Replacing residues in a nanobody against a DUF2922 protein

The target is a DUF2922 domain-containing protein from Erysipelotrichales, possibly just one domain of it.

Target sequence: MKLKLQVQFNNKNVETTNIEKLVKEDVKAQGVKMTTVDTLEVYYKPEDSSVYYVATTKTGEVVGNDQPLYIS

Starting nanobody, numbered sequentially and not by an antibody scheme: QVQLVESVGGLVQPGDSLRLSCAASGPDFDKLLIAWFRQVPGKEREFVSHIFLYDLIRYADSVEGRFTISRDSAKRTVYLQMNTLAPEDTAAYYCAAFRLGRGPVRLLDGDASWGQGTLVTVSS

Folding the sequences together gives this model.
């Protein structure tokens, strides 16, 4: 199954795959390979276009952002 | 520098509910990842649940659907609501606070603050 999910707020339309891409790039920028990630939890706030996440690796490491990421 | 104080646990029957709390002191409560772990004697600590900014919440498979983590920022407290308890949930429950920055943090080996532990016993 392929899922395409869009979120619209105040005439801004965001496809959730773009949120996923943004988060995965930040995970990699923090030195974590996506192949080692077990779970990825993502929060998107449309009001200010901010994104937060927590990734947990198979070995018990946790990585997240303490400053927002912004989706455009 | 974060100090954690856990509620008192209890002895309950299978199917009962129990709520644990973890009160945190120190700076930047809202920036802490707070997690619950549990430990059965002779076994390693086992992840139960965590909560982070904007209710980024994760549960272990064994408790998902039965346990609910939440927080009250005004009271600087995290709660673990444990429903439909079974004898296999018997353990010492620990809350832990982790400060996320840039880079990965290994929860069990990292710079975490730990509560004292609270015993939950579910009779068989």
């Amino acid at each position: 199954m392929k899922l395409k999910l869009q979120v619209q707020f105040n005439n801004k339309n965001v496809e959730t795959t773009n949120i996923e891409k943004l988060v995965k790039e930040d995970v990699k920028a923090q030195g974590v390979k996506m192949t080692t990630v077990d779970t990825l939890e993502v929060y998107y706030k449309p009001e200010d276009s901010s994104v937060y996440y927590v990734a947990t690796t198979k070995t018990g490491e946790v990585v997240g952002n303490d400053q927002p990421l912004y989706i455009s | 520098q974060v100090q954690l104080v856990e509620s008192v646990g209890g002895l309950v029957q299978p199917g009962d509910s129990l709520r644990l709390s973890c009160a945190a002191s120190g700076p930047d409560f809202d920036k802490l990842l707070i997690a619950w772990f549990r430990q059965v004697p002779g076994k390693e600590r086992e992840f139960v649940s965590h909560i982070f900014l904007y209710d980024l919440i994760r549960y272990a498979d064994s408790v998902e659907g039965r346990f609910t983590i939440s927080r009250d920022s005004a009271k600087r407290t995290v709660y673990l609501q444990m429903n439909t308890l079974a004898p296999e949930d018997t353990a010492a429950y620990y809350c832990a606070a982790f400060r996320l920055g840039r880079g990965p943090v290994r929860l069990l080996d990292g710079d975490a603050s730990w509560g004292q532990g609270t015993l939950v016993t579910v009779s068989s």

Nothing here is measured; all structures and effects on binding are computed predictions.

1. Q: Would G to D at position 103, in the binder's CDR3, be considered an affinity-maturing change? A: No, it sharply erodes predicted affinity. The backbone of G103 hydrogen-bonds to target Q30, whereas the variant cannot be placed reliably on the target. Glycine may allow a loop shape or close approach that aspartate cannot. The starting design remains the parent sequence, the best so far.

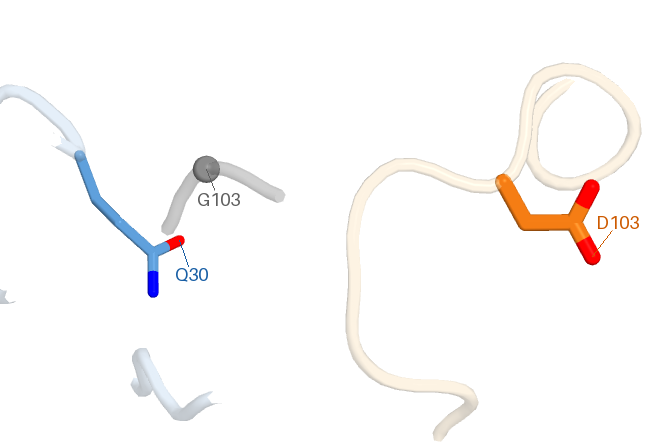
G (gray) to D (orange) at position 103 near target Q30 (blue), with the variant laid onto the parent's pose. These views use one predicted model apiece and draw its polar contacts as dashes; some don't hold up in repeat predictions, and the text doesn't count them.

2. Q: Does R to Q at position 106, in CDR3, leave the target bound more firmly than the parent sequence does? A: No, about as firmly, by prediction. Glutamine keeps arginine's hydrogen bond to the backbone of target T59 but stops resting against target E61, and binder R58 loses its hydrogen bond to target T39. The positive charge at 106 appears dispensable. The replacement is not kept.

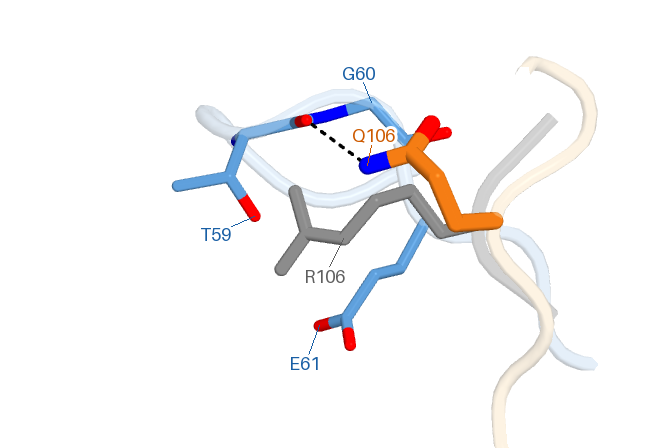
R to Q at position 106, with target T59, G60 and E61.

3. Q: Is the effect on affinity of H to E at position 50, in CDR2, positive, negative, or null? A: Negative, as modelled. Binder H50 hydrogen-bonds to target E41, and with glutamate there is no dependable bound arrangement. Repulsion between two neighboring carboxylates is a plausible cause. The parent sequence stands.

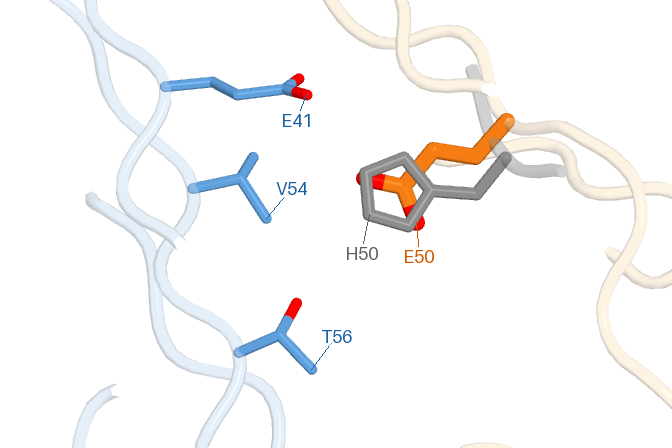
H to E at position 50, with target E41, V54 and T56.

4. Q: Would F to Y at position 52 (CDR2), with G to P at position 110 (CDR3), be expected to raise or lower binding? A: Raise it, most likely. The tyrosine sits against target V54, as phenylalanine does, and adds a hydrogen bond to the backbone of target N65. Neither residue at 110 makes a lasting target contact. Binder R58 switches its hydrogen bond from target T39 to T56, and binder R106 loses its bond to target T59. The new hydroxyl may help, or proline may stiffen the loop, but neither is tested alone. Both replacements enter the parent sequence.

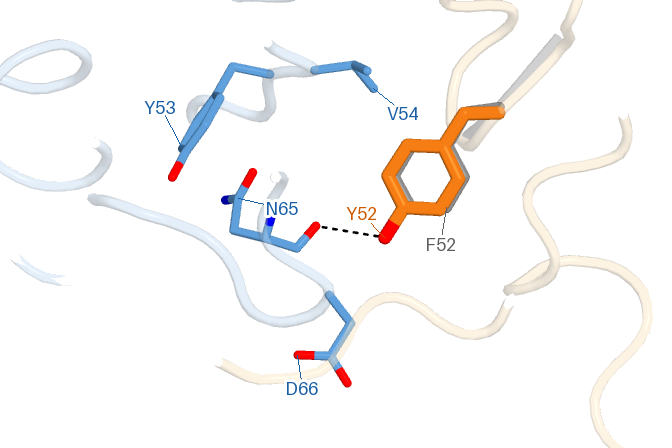
F to Y at position 52, with target Y53, V54, N65 and D66.

5. Q: Would G to D at position 101, with V to Y at position 105, both in CDR3, be a step backward? A: Yes, predicted binding worsens greatly. In the parent, G101 grazes target Q30 and G64, and binder V105 forms a backbone-to-backbone hydrogen bond with target V62. The variant's placement is too uncertain to assign contacts. Either larger side chain might disturb a loop lying this close to the target. Both are dropped.

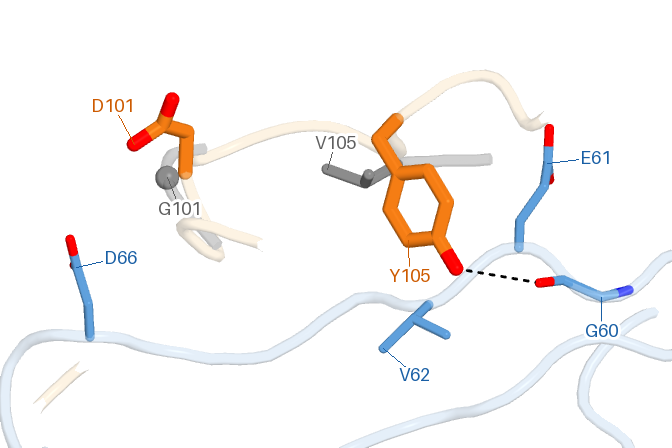
G to D at position 101 and V to Y at position 105, with target G60, E61, V62 and D66.

6. Q: Would L to Q at position 33, in CDR1, mature affinity? A: No, computed affinity falls steeply. Leucine packs against target V54, while glutamine only brushes target V54 and V62. Binder R58 also loses its hydrogen bond and packing with target T56. A polar amide probably makes a poor cover for these nonpolar valines. The parent sequence keeps L33.

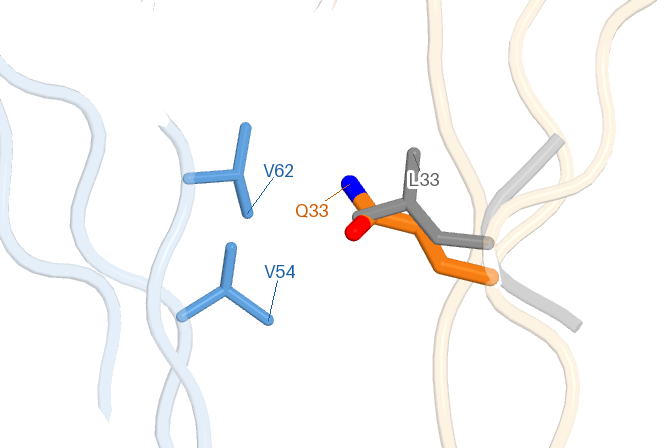
L to Q at position 33, with target V54 and V62.

7. Q: Does Y to P at position 54, in CDR2, leave the target held more firmly? A: No, the predicted hold is much the same. Proline lies against target Y43 and Y52 as tyrosine does, so an aromatic ring seems unnecessary here. Elsewhere, binder R102 loses its salt bridge to target D26 and its packing with Q30, and binder R58 loses its hydrogen bond to target T56. Target G64 gains packing from binder L100 and a backbone hydrogen bond from binder G101, which may compensate. The parent sequence is unchanged.

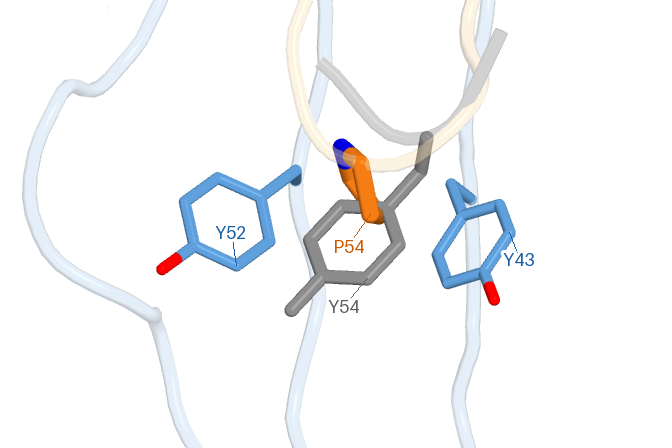
Y to P at position 54, with target Y43 and Y52.

8. Q: Is the effect of G to R at position 101, with R to I at position 102, positive, negative, or null? A: Strongly negative for predicted affinity. In the parent's CDR3, G101 skims target Q30 and G64, while binder R102 pairs with target D26 and leans on Q30, both helix residues. No trustworthy complex emerges for the variant. Isoleucine cannot form the salt bridge, but variant 7 loses that bridge harmlessly, so crowding or lost flexibility at 101 may contribute. Neither replacement is kept.

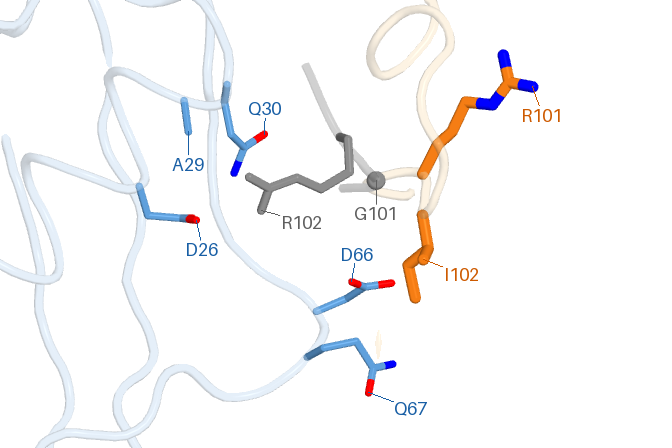
G to R at position 101 and R to I at position 102, laid onto the parent's pose, with target D26, A29, Q30, D66 and Q67.

9. Q: Relative to the parent sequence, would F to Y at position 98, in CDR3, be expected to raise or lower binding? A: Raise it, most likely. The replacement adds a hydroxyl to the ring, but neither residue touches the target consistently, so the contacts do not explain the gain. An influence on loop shape is one possibility. Y98 joins Y52 and P110 in the parent sequence.

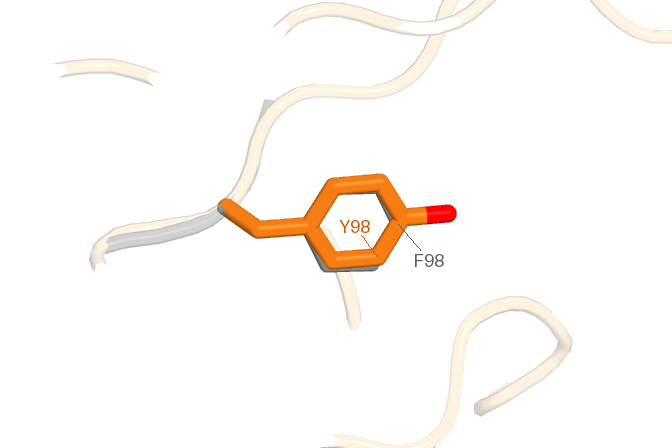
F to Y at position 98, with no target residue near enough to draw.

10. Q: Would R to L at position 106 be a step backward for this binder? A: No, the prediction is more like standing still. In this parent, arginine makes only glancing contact with target G60 and E61, and leucine does likewise with target T59, G60 and E61. As in variant 2, this CDR3 side chain seems to matter little. The parent sequence keeps R106.

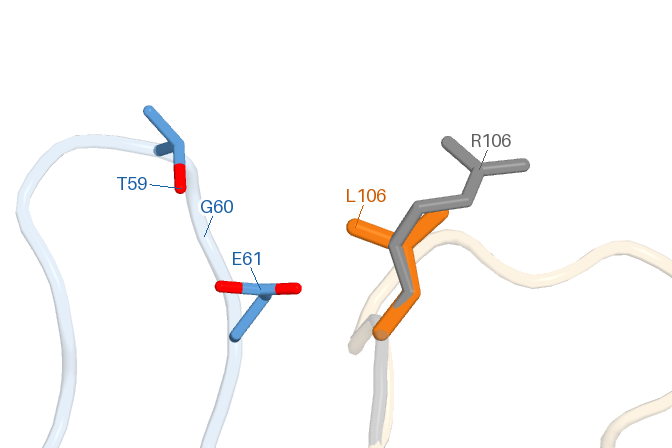
R to L at position 106, with target T59, G60 and E61.

11. Q: Would K to V at position 31, in CDR1, count as affinity-maturing? A: No, modelled affinity stays about flat. Lysine just reaches target D66 and Q67, and the shorter valine makes no persistent contact, suggesting a peripheral position. Binder R102 lets go of target D26 and Q30, while binder L100 settles against target V62 and binder G101 gains a backbone hydrogen bond with target G64. The replacement is not carried forward.

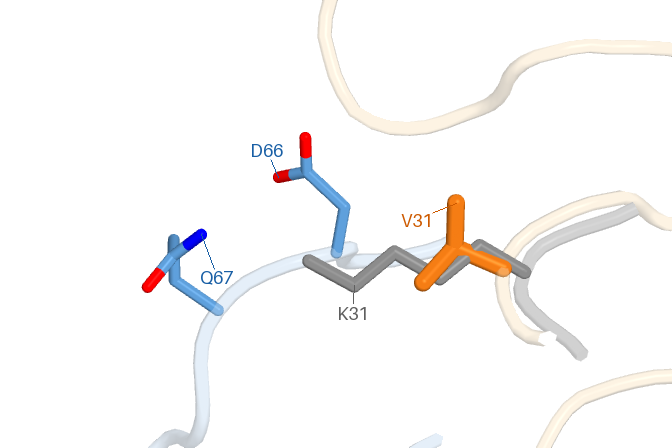
K to V at position 31, with target D66 and Q67.

12. Q: Does H to S at position 50 (CDR2), with L to S at position 107 (CDR3), leave the target bound more firmly? A: No, far less firmly, by prediction. Binder S50 loses histidine's hydrogen bond to target E41. Binder S107 keeps the backbone bond to target G60 and adds another hydrogen bond there, but gives up leucine's packing against target G60 and V62. Binder I57 loses its backbone bond to target E41, and binder R58 its packing with target T39 and bond to T56, although binder L100 gains packing with target V62. Serine may be too small at either site or both. The parent sequence stands.

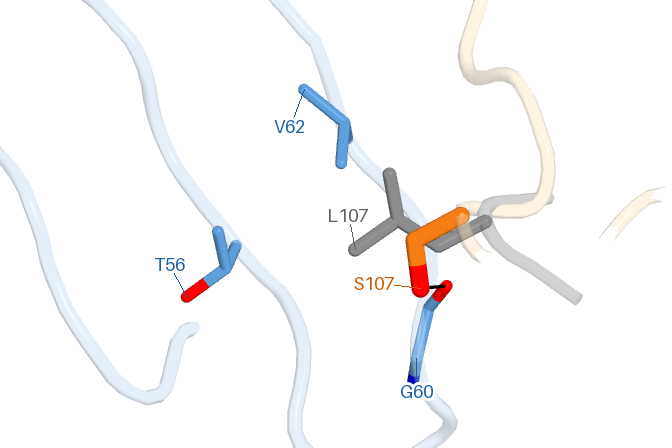
L to S at position 107, with target T56, G60 and V62.

13. Q: Is the effect of L to Q at position 56 (CDR2), with G to A at position 101 (CDR3), positive, negative, or null? A: Negative for computed affinity. Leucine spans two target strands, touching E41, V42, Y43, Y52, Y53 and V54, and glutamine retains only E41 and V54 of these. Alanine grazes target G64 and D66, where glycine grazes Q30 and G64. Binder L33 slips off target V54 and binder R58 loses its bond to target T56, while binder L100 gains packing with target V62. Lost nonpolar packing is a reasonable explanation, though alanine may share the blame. Both are dropped.

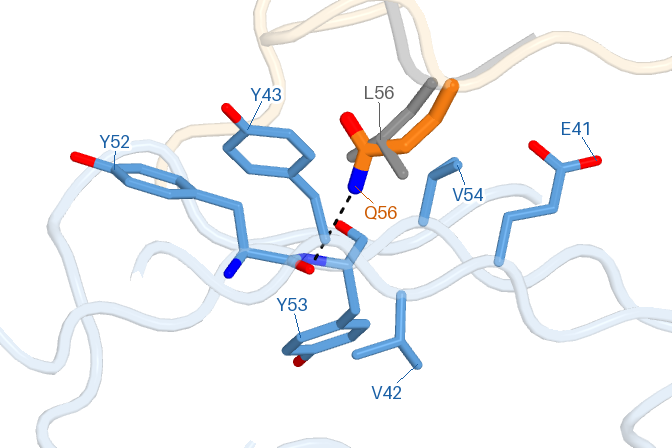
L to Q at position 56, with target E41, V42, Y43, Y52, Y53 and V54.

14. Q: Would L to I at position 33 (CDR1), with H to Y at position 50 (CDR2), be expected to raise or lower binding? A: Lower it, most likely. Isoleucine meets target V62 instead of V54, and tyrosine covers target V54 and T56 without histidine's hydrogen bond to E41. Binder I57 also loses its bond to target E41, and binder R58 leaves target T56 and hydrogen-bonds to T39. The new packing apparently fails to repay these losses, though the two effects cannot be separated. The parent sequence is unchanged.

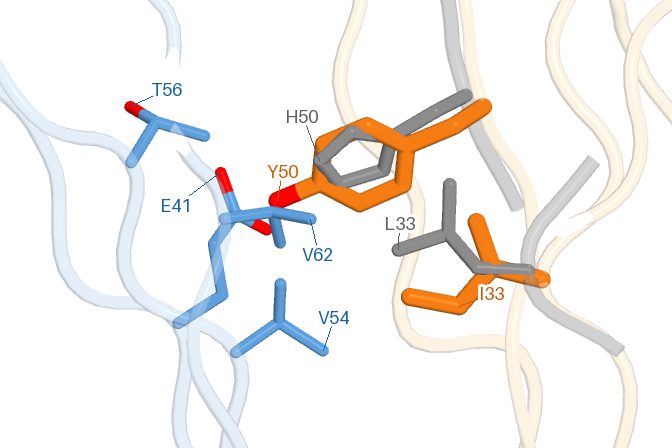
L to I at position 33 and H to Y at position 50, with target E41, V54, T56 and V62.

15. Q: Would L to V at position 100, in CDR3, be a step backward? A: No, predicted binding roughly stands still. Leucine lightly touches target V62, V63, G64 and D66, whereas valine packs against target G64, which also gains a backbone hydrogen bond from binder G101. Binder I57, R58 and R102 lose their polar links to target E41, T56 and D26, respectively. Gains and losses seem to cancel, and the parent sequence keeps L100.

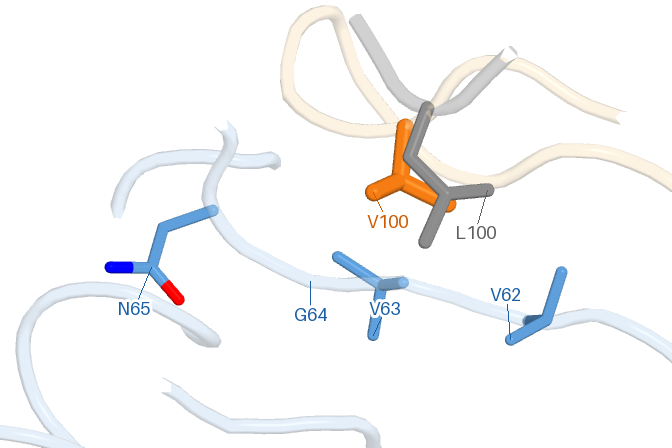
L to V at position 100, with target V62, V63, G64 and N65.

16. Q: Would L to W at position 56, with R to Y at position 58, both in CDR2, mature affinity? A: No, the pair erodes predicted affinity. Tryptophan meets target Y43, K45 and Y52, giving up leucine's contacts with target E41, V42, Y53 and V54. Tyrosine keeps arginine's packing with target E41, but loses target T39 and T56, including the hydrogen bond. Binder Y54 shifts from target Y43 to K45, binder L33 leaves target V54, and binder I57 loses its bond to target E41. Binder L100 and G101 gain contacts with target V62 and G64, respectively. One or both bulky rings may fit the strands poorly. Neither is kept.

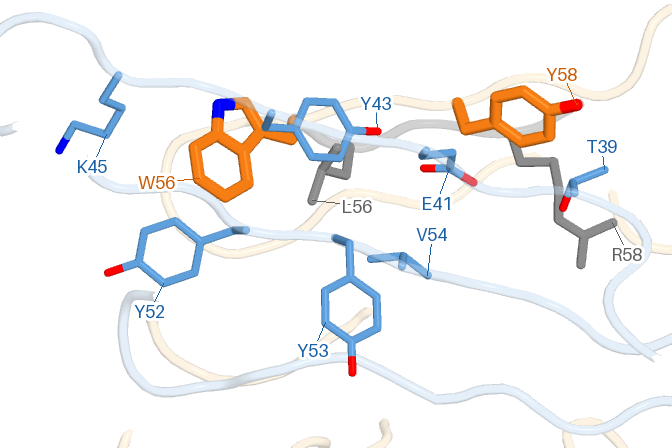
L to W at position 56 and R to Y at position 58, with target T39, E41, Y43, K45, Y52, Y53 and V54.

The best design overall is variant 9, which is predicted to bind far better than the start, with moderate confidence in its modelled interface. It carries F to Y at position 52, F to Y at position 98 and G to P at position 110.

Final sequence: QVQLVESVGGLVQPGDSLRLSCAASGPDFDKLLIAWFRQVPGKEREFVSHIYLYDLIRYADSVEGRFTISRDSAKRTVYLQMNTLAPEDTAAYYCAAYRLGRGPVRLLDPDASWGQGTLVTVSS

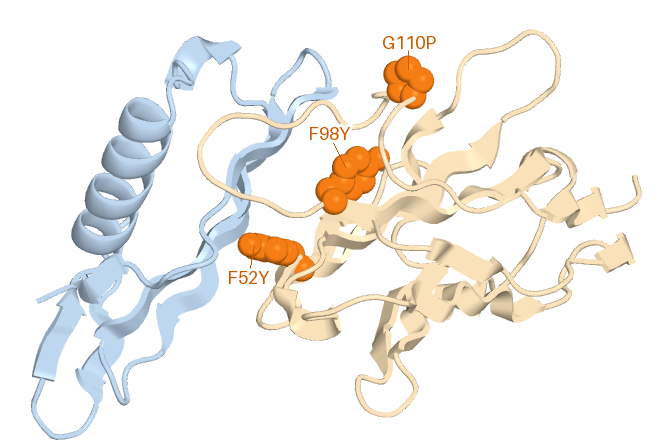
The final complex, with the target pale blue, the binder pale orange and side chains that differ from the start as orange spheres.

What does this target want from a binder? Across its strands, the predictions favor medium-sized nonpolar side chains: binder L33 on target V54, binder L56 across target E41 to Y43 and Y52 to V54, and binder L107 on target V62. Of these, only L33 is tested alone. Beside them, the predictions favor hydrogen-bonding partners: binder H50 for target E41, binder R58 by target T39 and T56, and binder Y52 for the backbone of target N65. Binder Y52 earns its place jointly with P110, which, like Y98, has no steady role at the interface.

Binder CDR3 holds on largely through its backbone, at G103, V105 and L107, with P104 resting on target V32 and E61. The predictions favor glycine at 103 and, less certainly, at 101, while binder positions 31, 54, 100 and 106 tolerate the replacements tried. They argue against acidic residues at 50 or 103 and glutamine at 33 and, from paired replacements only, against polar residues at 56 or 107 and large rings at 50, 56, 58 or 105.